# Substitutions in a nanobody against small, acid-soluble spore protein N

The starting design was a nanobody modelled across two helical stretches of its target, small, acid-soluble spore protein N from Bacillaceae. No binding measurements stand behind this account: the structures and outcomes are all computed.

Target sequence: MPYQKDKQQAFHAAQQAFLQAEEAVGHIEVHAPEYGRNLKRAHKEIEEATQQIDKALGVASEHQKRQLEQFQEQLEGFTSSIE

Starting nanobody: QVQLQESGGGLVQPGGSLRLSCAASGSDFSLLKMGWYRQDPGKGRELVALISTDGRTYYAGSVKGRFTISRDNAKNTVYLEMSSLKPEDTAVYYCNAGVLDSDGLLEFFWGQGTQVTVSS

This is the structural model for those sequences.
Amino acid sequence: MPYQKDKQQAFHAAQQAFLQAEEAVGHIEVHAPEYGRNLKRAHKEIEEATQQIDKALGVASEHQKRQLEQFQEQLEGFTSSIE
Amino acid sequence: QVQLQESGGGLVQPGGSLRLSCAASGSDFSLLKMGWYRQDPGKGRELVALISTDGRTYYAGSVKGRFTISRDNAKNTVYLEMSSLKPEDTAVYYCNAGVLDSDGLLEFFWGQGTQVTVSS
Repeated sequence: MPYQKDKQQAFHAAQQAFLQAEEAVGHIEVHAPEYGRNLKRAHKEIEEATQQIDKALGVASEHQKRQLEQFQEQLEGFTSSIE
Repeated sequence: QVQLQESGGGLVQPGGSLRLSCAASGSDFSLLKMGWYRQDPGKGRELVALISTDGRTYYAGSVKGRFTISRDNAKNTVYLEMSSLKPEDTAVYYCNAGVLDSDGLLEFFWGQGTQVTVSS
């Protein structure tokens, strides 16, 4: 079984989900007509990224864990900023 | 490897203003996503502001209308202009950079932090 390939696939999924969350947060404009929609999307994307990162941590190498923990720290910062 | 150097922190009275700077080196600055975070002792870092490579900005609700993030690609520097400062803004402020490496993997780099204290 391609052990290394499984870790890389999980990491890439976590990274893609993180990038989607970052983009969603970046679209929030207070007092814009789409504020409520964009805020709701940002919460959804942060939740999805959190789940993908947790999955990736379950199979990650030690090096990948450090990178995934950086994603977690960034997501926690996003969550605090939109609450 | 990206290196970040913050400056501009200090002590200021409520209602005052400060300008933080973060000079970046070690990468093409135009490719860096930049941000400012802040941290109270014993707590996690809170996102304050983001600026994308194309100049789009985001601000935390607690600072919107009072803080402005900007970038000067010619000087490889990101700024945080803070006005109407409140005691609640007291924190260590960290510059953060995000960049994709040659394999397409996202990496983050942090500065050392600069203290902002708002007190009468």

Numbering runs sequentially along each chain, without an antibody scheme. In the binder's CDR3, L105 rested on target F11, while L106 and F108 shared target F18 and F71. Binder K33 in CDR1 formed a salt bridge with target E22. In CDR2, R56 hydrogen-bonded to target H27, and Y58 lay against target V25, I28 and S81. The framework met the later helix, including target Q70, E73, Q74, G77, F78 and S81.

## L106->Q

The binder with L106->Q was predicted to fall far short of the running best, here the starting design. Leucine had nestled against target Q15, F18 and F71, with its backbone hydrogen-bonded to Q15. Glutamine gave no reliable pose, probably because a polar amide is a poor partner for two phenyl rings.

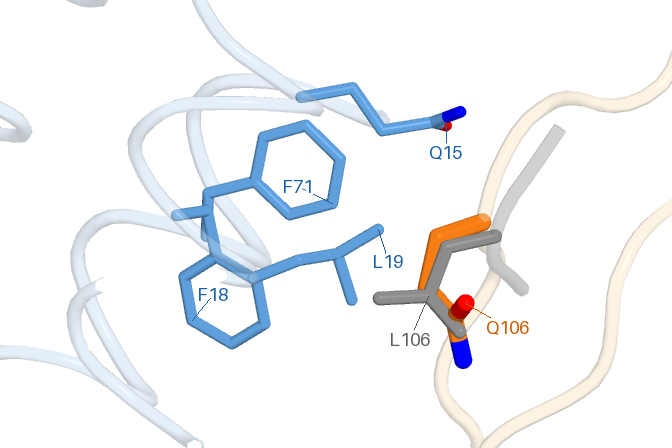
L106->Q near target Q15, F18, L19 and F71, with the old side chain gray, the new one orange and target residues blue. Only one of the repeated predictions is pictured each time, with dashes for its possible hydrogen bonds; the text counts only contacts that most of the models share.

## G104->W

The CDR3 substitution G104->W left predicted binding about as it was. Both residues hydrogen-bonded to target Q15 through the backbone, and the indole found no contact of its own. Elsewhere, binder K33 stopped nestling against target E22. The candidate was not kept.

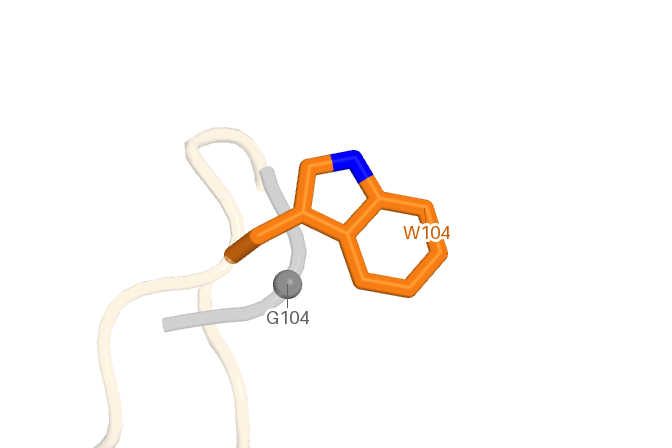
G104->W, with no target residue close enough to be drawn.

## L50->A

Think of L50->A, in CDR2, as a large downgrade to predicted binding. Leucine had only grazed target F78, yet the alanine candidate had no dependable pose. So light a contact does not explain the loss, though leucine may have supported neighbouring binder side chains.

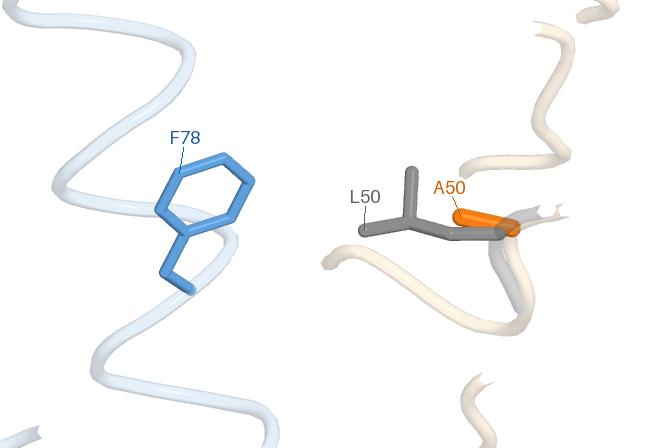
L50->A near target F78, with the variant laid onto the earlier design's pose.

## L105->K

With L105->K, predicted binding weakened sharply. Leucine had leaned on target F11, whereas the lysine candidate could not be placed with confidence. A flexible, charged side chain was presumably a poor replacement at this hydrophobic contact.

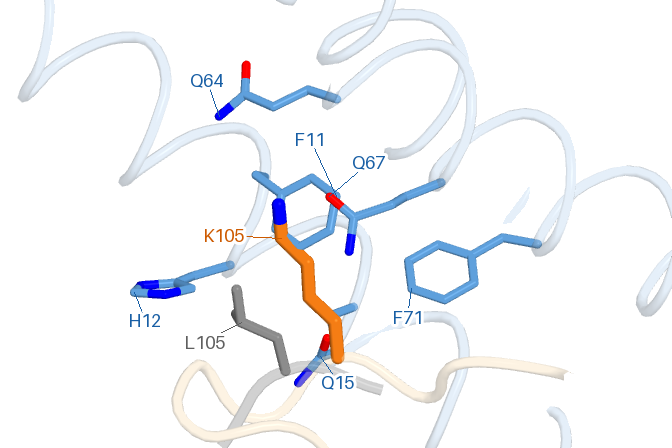
L105->K near target F11, H12, Q15 and F71, with the variant laid onto the earlier design's pose.

## L100->G

The modelled interaction of the L100->G candidate lost a great deal of strength against the running best. This CDR3 leucine had merely brushed target Q15, but glycine left the pose uncertain. The cause may have been indirect, since glycine removes the side chain and can loosen a loop.

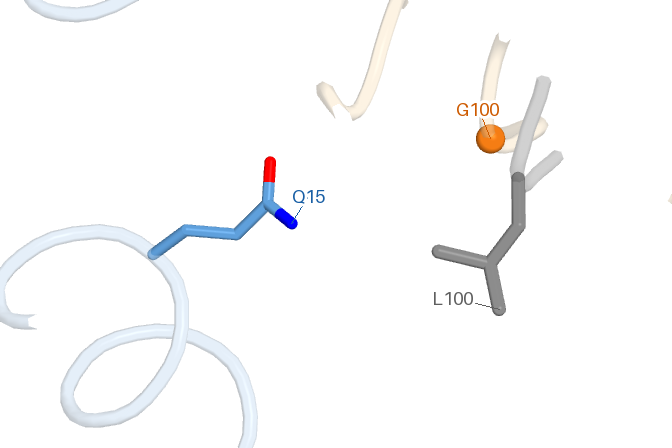
L100->G near target Q15.

## L105->I

Given L105->I, predicted binding rose. Isoleucine sat against target F11 just as leucine had, so the contacts alone do not explain the gain. It stays hydrophobic, unlike lysine, and its branch next to the backbone may have improved the fit or steadied CDR3. This candidate became the running best.

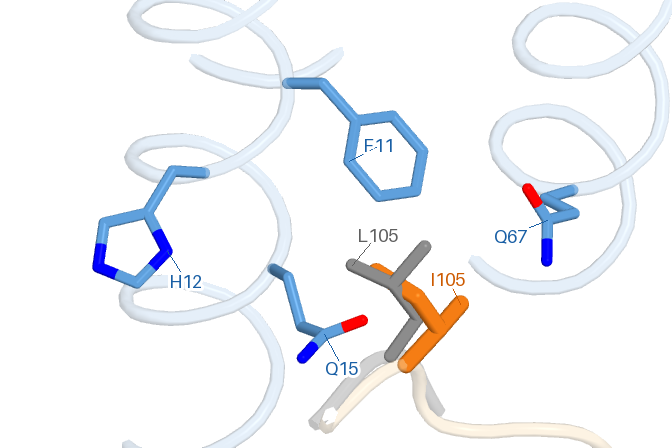
L105->I near target F11, H12, Q15 and Q67.

## R56->Q

The binder with R56->Q was predicted to outbind the running best. In the I105 design, arginine only skimmed target G26 and H27, and glutamine made no consistent target contact. No new interaction accounted for the gain, though shedding a long, charged side chain with little to do may have helped. Q56 was carried forward alongside I105.

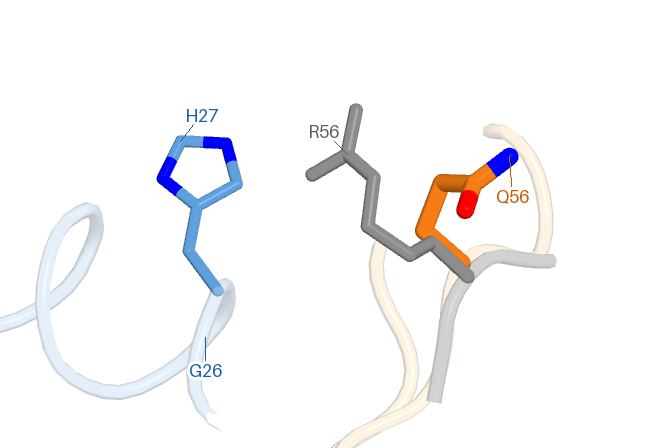
R56->Q near target G26 and H27.

## L106->G

In CDR3, L106->G greatly weakened computed binding. No trustworthy pose emerged once leucine's side chain was gone. Glycine has nothing to lay against target Q15, F18 and F71, and its flexibility may also have unsettled the backbone hydrogen bond to Q15.

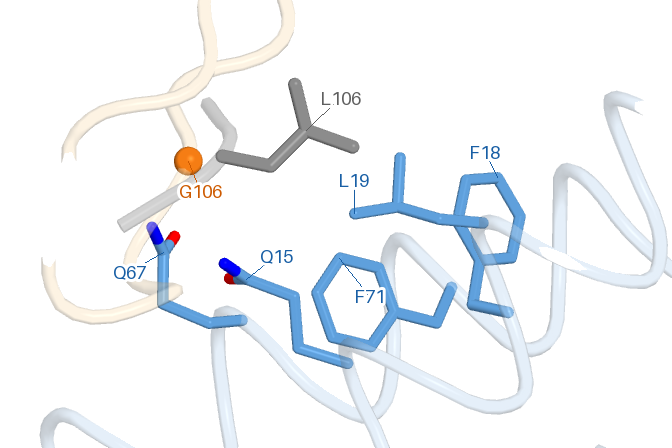
L106->G near target Q15, F18, L19 and F71, with the variant laid onto the earlier design's pose.

## Y58->H

Y58->H amounted to a major downgrade in predicted binding. Tyrosine had covered target V25 and I28 and hydrogen-bonded to S81, linking both helical stretches. Histidine sat against V25 and G26 and bonded to the V25 backbone, but missed I28 and S81. Binder L47 also lost its backbone hydrogen bond to target S81. The smaller ring apparently could not span the gap.

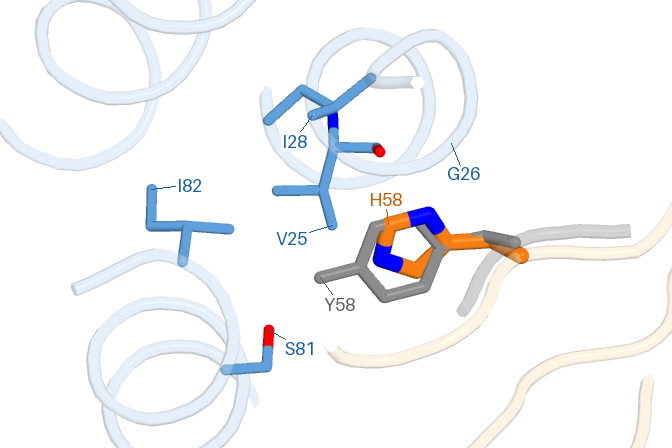
Y58->H near target V25, G26, I28, S81 and I82.

## L106->F

With L106->F, modelled binding weakened, though less than with glutamine or glycine. Phenylalanine kept the backbone hydrogen bond to target Q15 and the contacts with Q15 and F71, but exchanged F18 for L19. The ring offered suitable chemistry, yet its flat shape seemed to fit less well than leucine's fork.

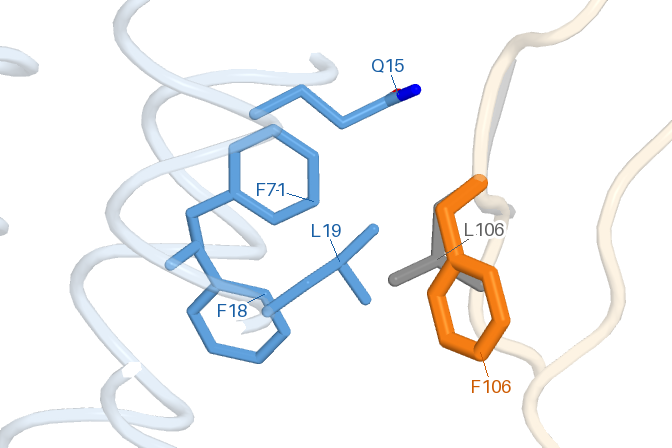
L106->F near target Q15, F18, L19 and F71.

## L106->M

The predicted interaction of the L106->M candidate was far weaker than that of the running best. Methionine preserved the backbone hydrogen bond to target Q15, but of leucine's side-chain partners, Q15, F18 and F71, it retained only F71. Hydrophobicity alone appeared insufficient, as the unbranched chain covered less of the patch.

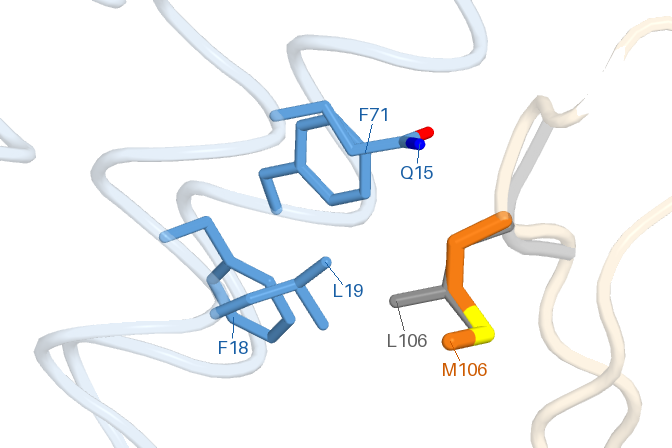
L106->M near target Q15, F18, L19 and F71.

## L106->H

Expected binding, given L106->H, dropped steeply. Where leucine had settled against target F18 and F71, histidine yielded no convincing pose. Since phenylalanine had kept one, the imidazole's polarity probably added to the cost of putting a ring here.

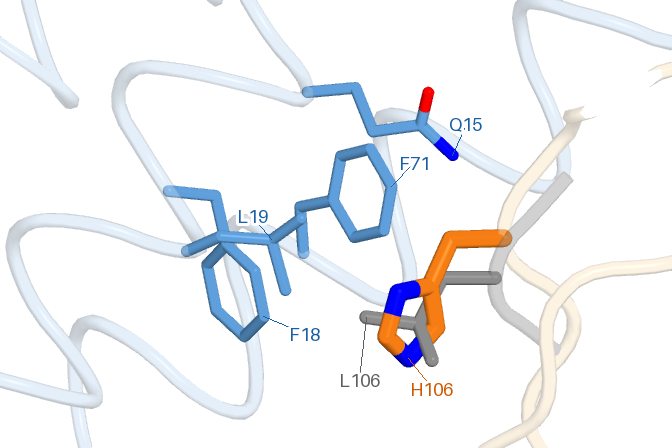
L106->H near target Q15, F18, L19 and F71.

## I105->Y

The binder with I105->Y was predicted to underperform the running best. Tyrosine still met target F11, as isoleucine had, but its extra bulk bought no new contact. Taken with the lysine and leucine results, this suggested a preference for a compact aliphatic side chain.

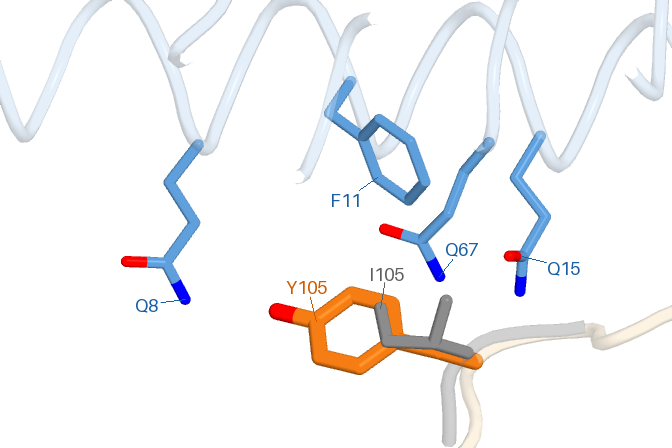
I105->Y near target Q8, F11, Q15 and Q67.

## T57->I

The CDR2 substitution T57->I strengthened predicted binding. Both side chains made only glancing contact with target G26, while binder framework residue E46 gained a contact with target S81. The benefit may have come from a small shift in how the nanobody sat, but the local contacts do not settle it. I57 joined Q56 and I105 in the running best.

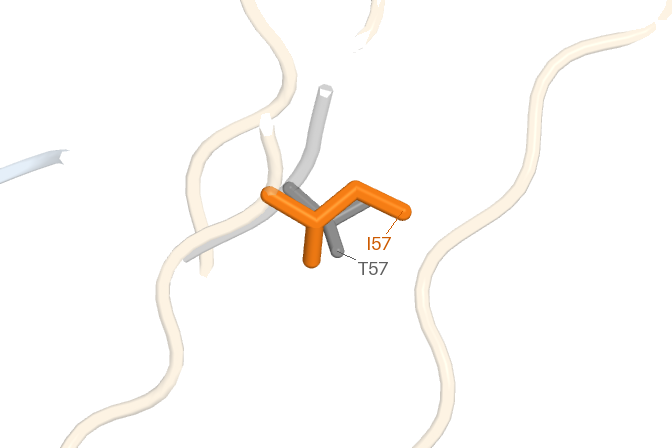
T57->I, with no target residue close enough to be drawn.

## L106->N

Think of L106->N as a severe downgrade to computed binding. Asparagine, roughly leucine's shape, still reached target F18 and F71, but lost both the side-chain contact and the backbone hydrogen bond with Q15. New contacts from binder Y37 to target G77 and from binder I105 to target Q15 did not compensate. As with glutamine, an amide probably suited this greasy patch poorly.

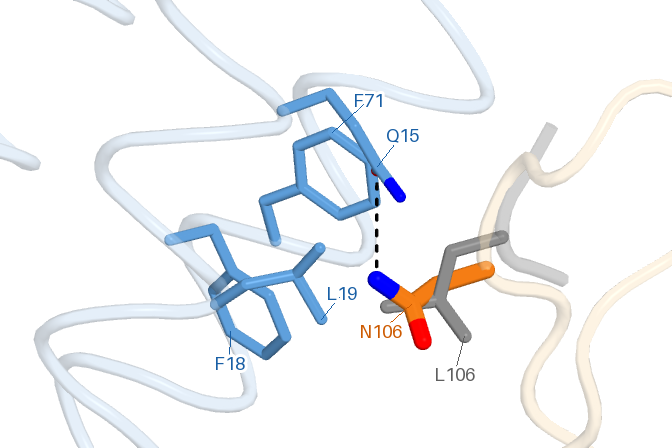
L106->N near target Q15, F18, L19 and F71.

## K33->R

With K33->R, predicted binding held about steady. Arginine kept the salt bridge to target E22 and added a hydrogen bond to target Q74. It gave up lysine's close packing against E22, which binder L50 picked up. Either positive side chain seemed to serve, and the running best retained K33.

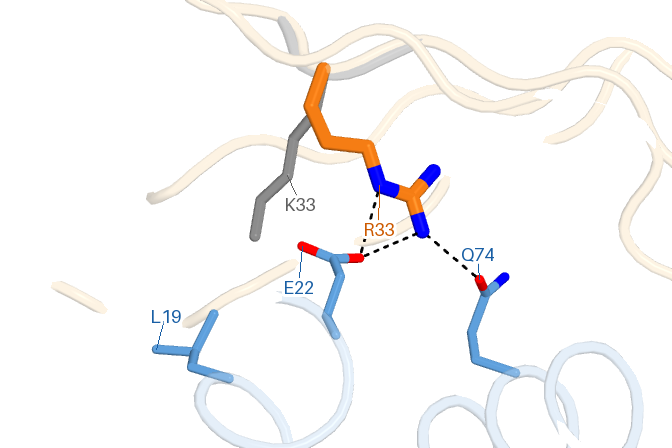
K33->R near target L19, E22 and Q74.

## F108->M

The modelled interaction of the F108->M candidate lost much of the strength of the running best. Phenylalanine had lodged among target F18, Q70, F71 and Q74, with a backbone hydrogen bond to Q70. Methionine only brushed target E22, and binder Y37 lost its hydrogen bond to target Q74. The broad, rigid ring probably anchored CDR3 between the helices in a way a flexible chain could not.

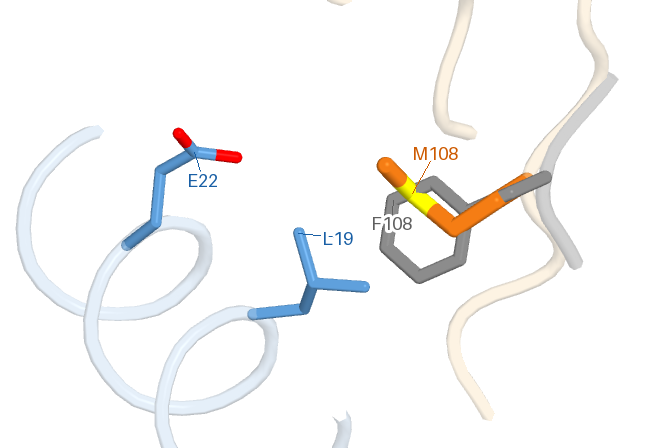
F108->M near target L19 and E22, with the old binder laid onto the new pose.

## The final design

The best design overall carried R56->Q/T57->I/L105->I and was predicted to bind far better than the start, with a confidently modelled interface. In this model, binder Q56 did hydrogen-bond to target H27, and binder K64 formed a salt bridge with target E29.

Final nanobody: QVQLQESGGGLVQPGGSLRLSCAASGSDFSLLKMGWYRQDPGKGRELVALISTDGQIYYAGSVKGRFTISRDNAKNTVYLEMSSLKPEDTAVYYCNAGVLDSDGILEFFWGQGTQVTVSS

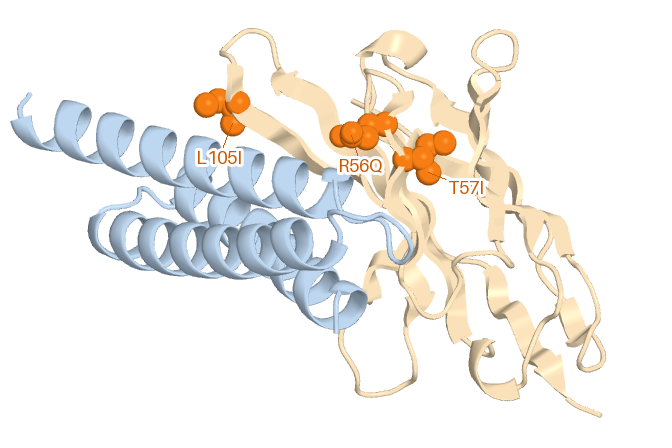
The whole final complex, with the target pale blue, the binder pale orange and side chains that differ from the start shown as orange spheres.

## What this target wants from a binder

The predictions favor hydrophobic side chains of the right shape against target F11, F18 and F71. That means isoleucine at binder position 105, leucine at 106 and phenylalanine at 108. At 106, polar residues, glycine and even other hydrophobic residues all fared worse than leucine.

They also favor tyrosine at binder 58 to bridge target V25, I28 and S81, and lysine or arginine at 33 opposite target E22. At the edge, glutamine at 56 and isoleucine at 57 were preferred, for less clear reasons. Framework contacts with target E73, Q74, G77 and S81 persisted, though they were not tested directly.

The changes to avoid, on these predictions, are lysine or tyrosine at binder 105, methionine at 108, histidine at 58, and stripping down L50 or L100, which mattered despite scarcely meeting the target.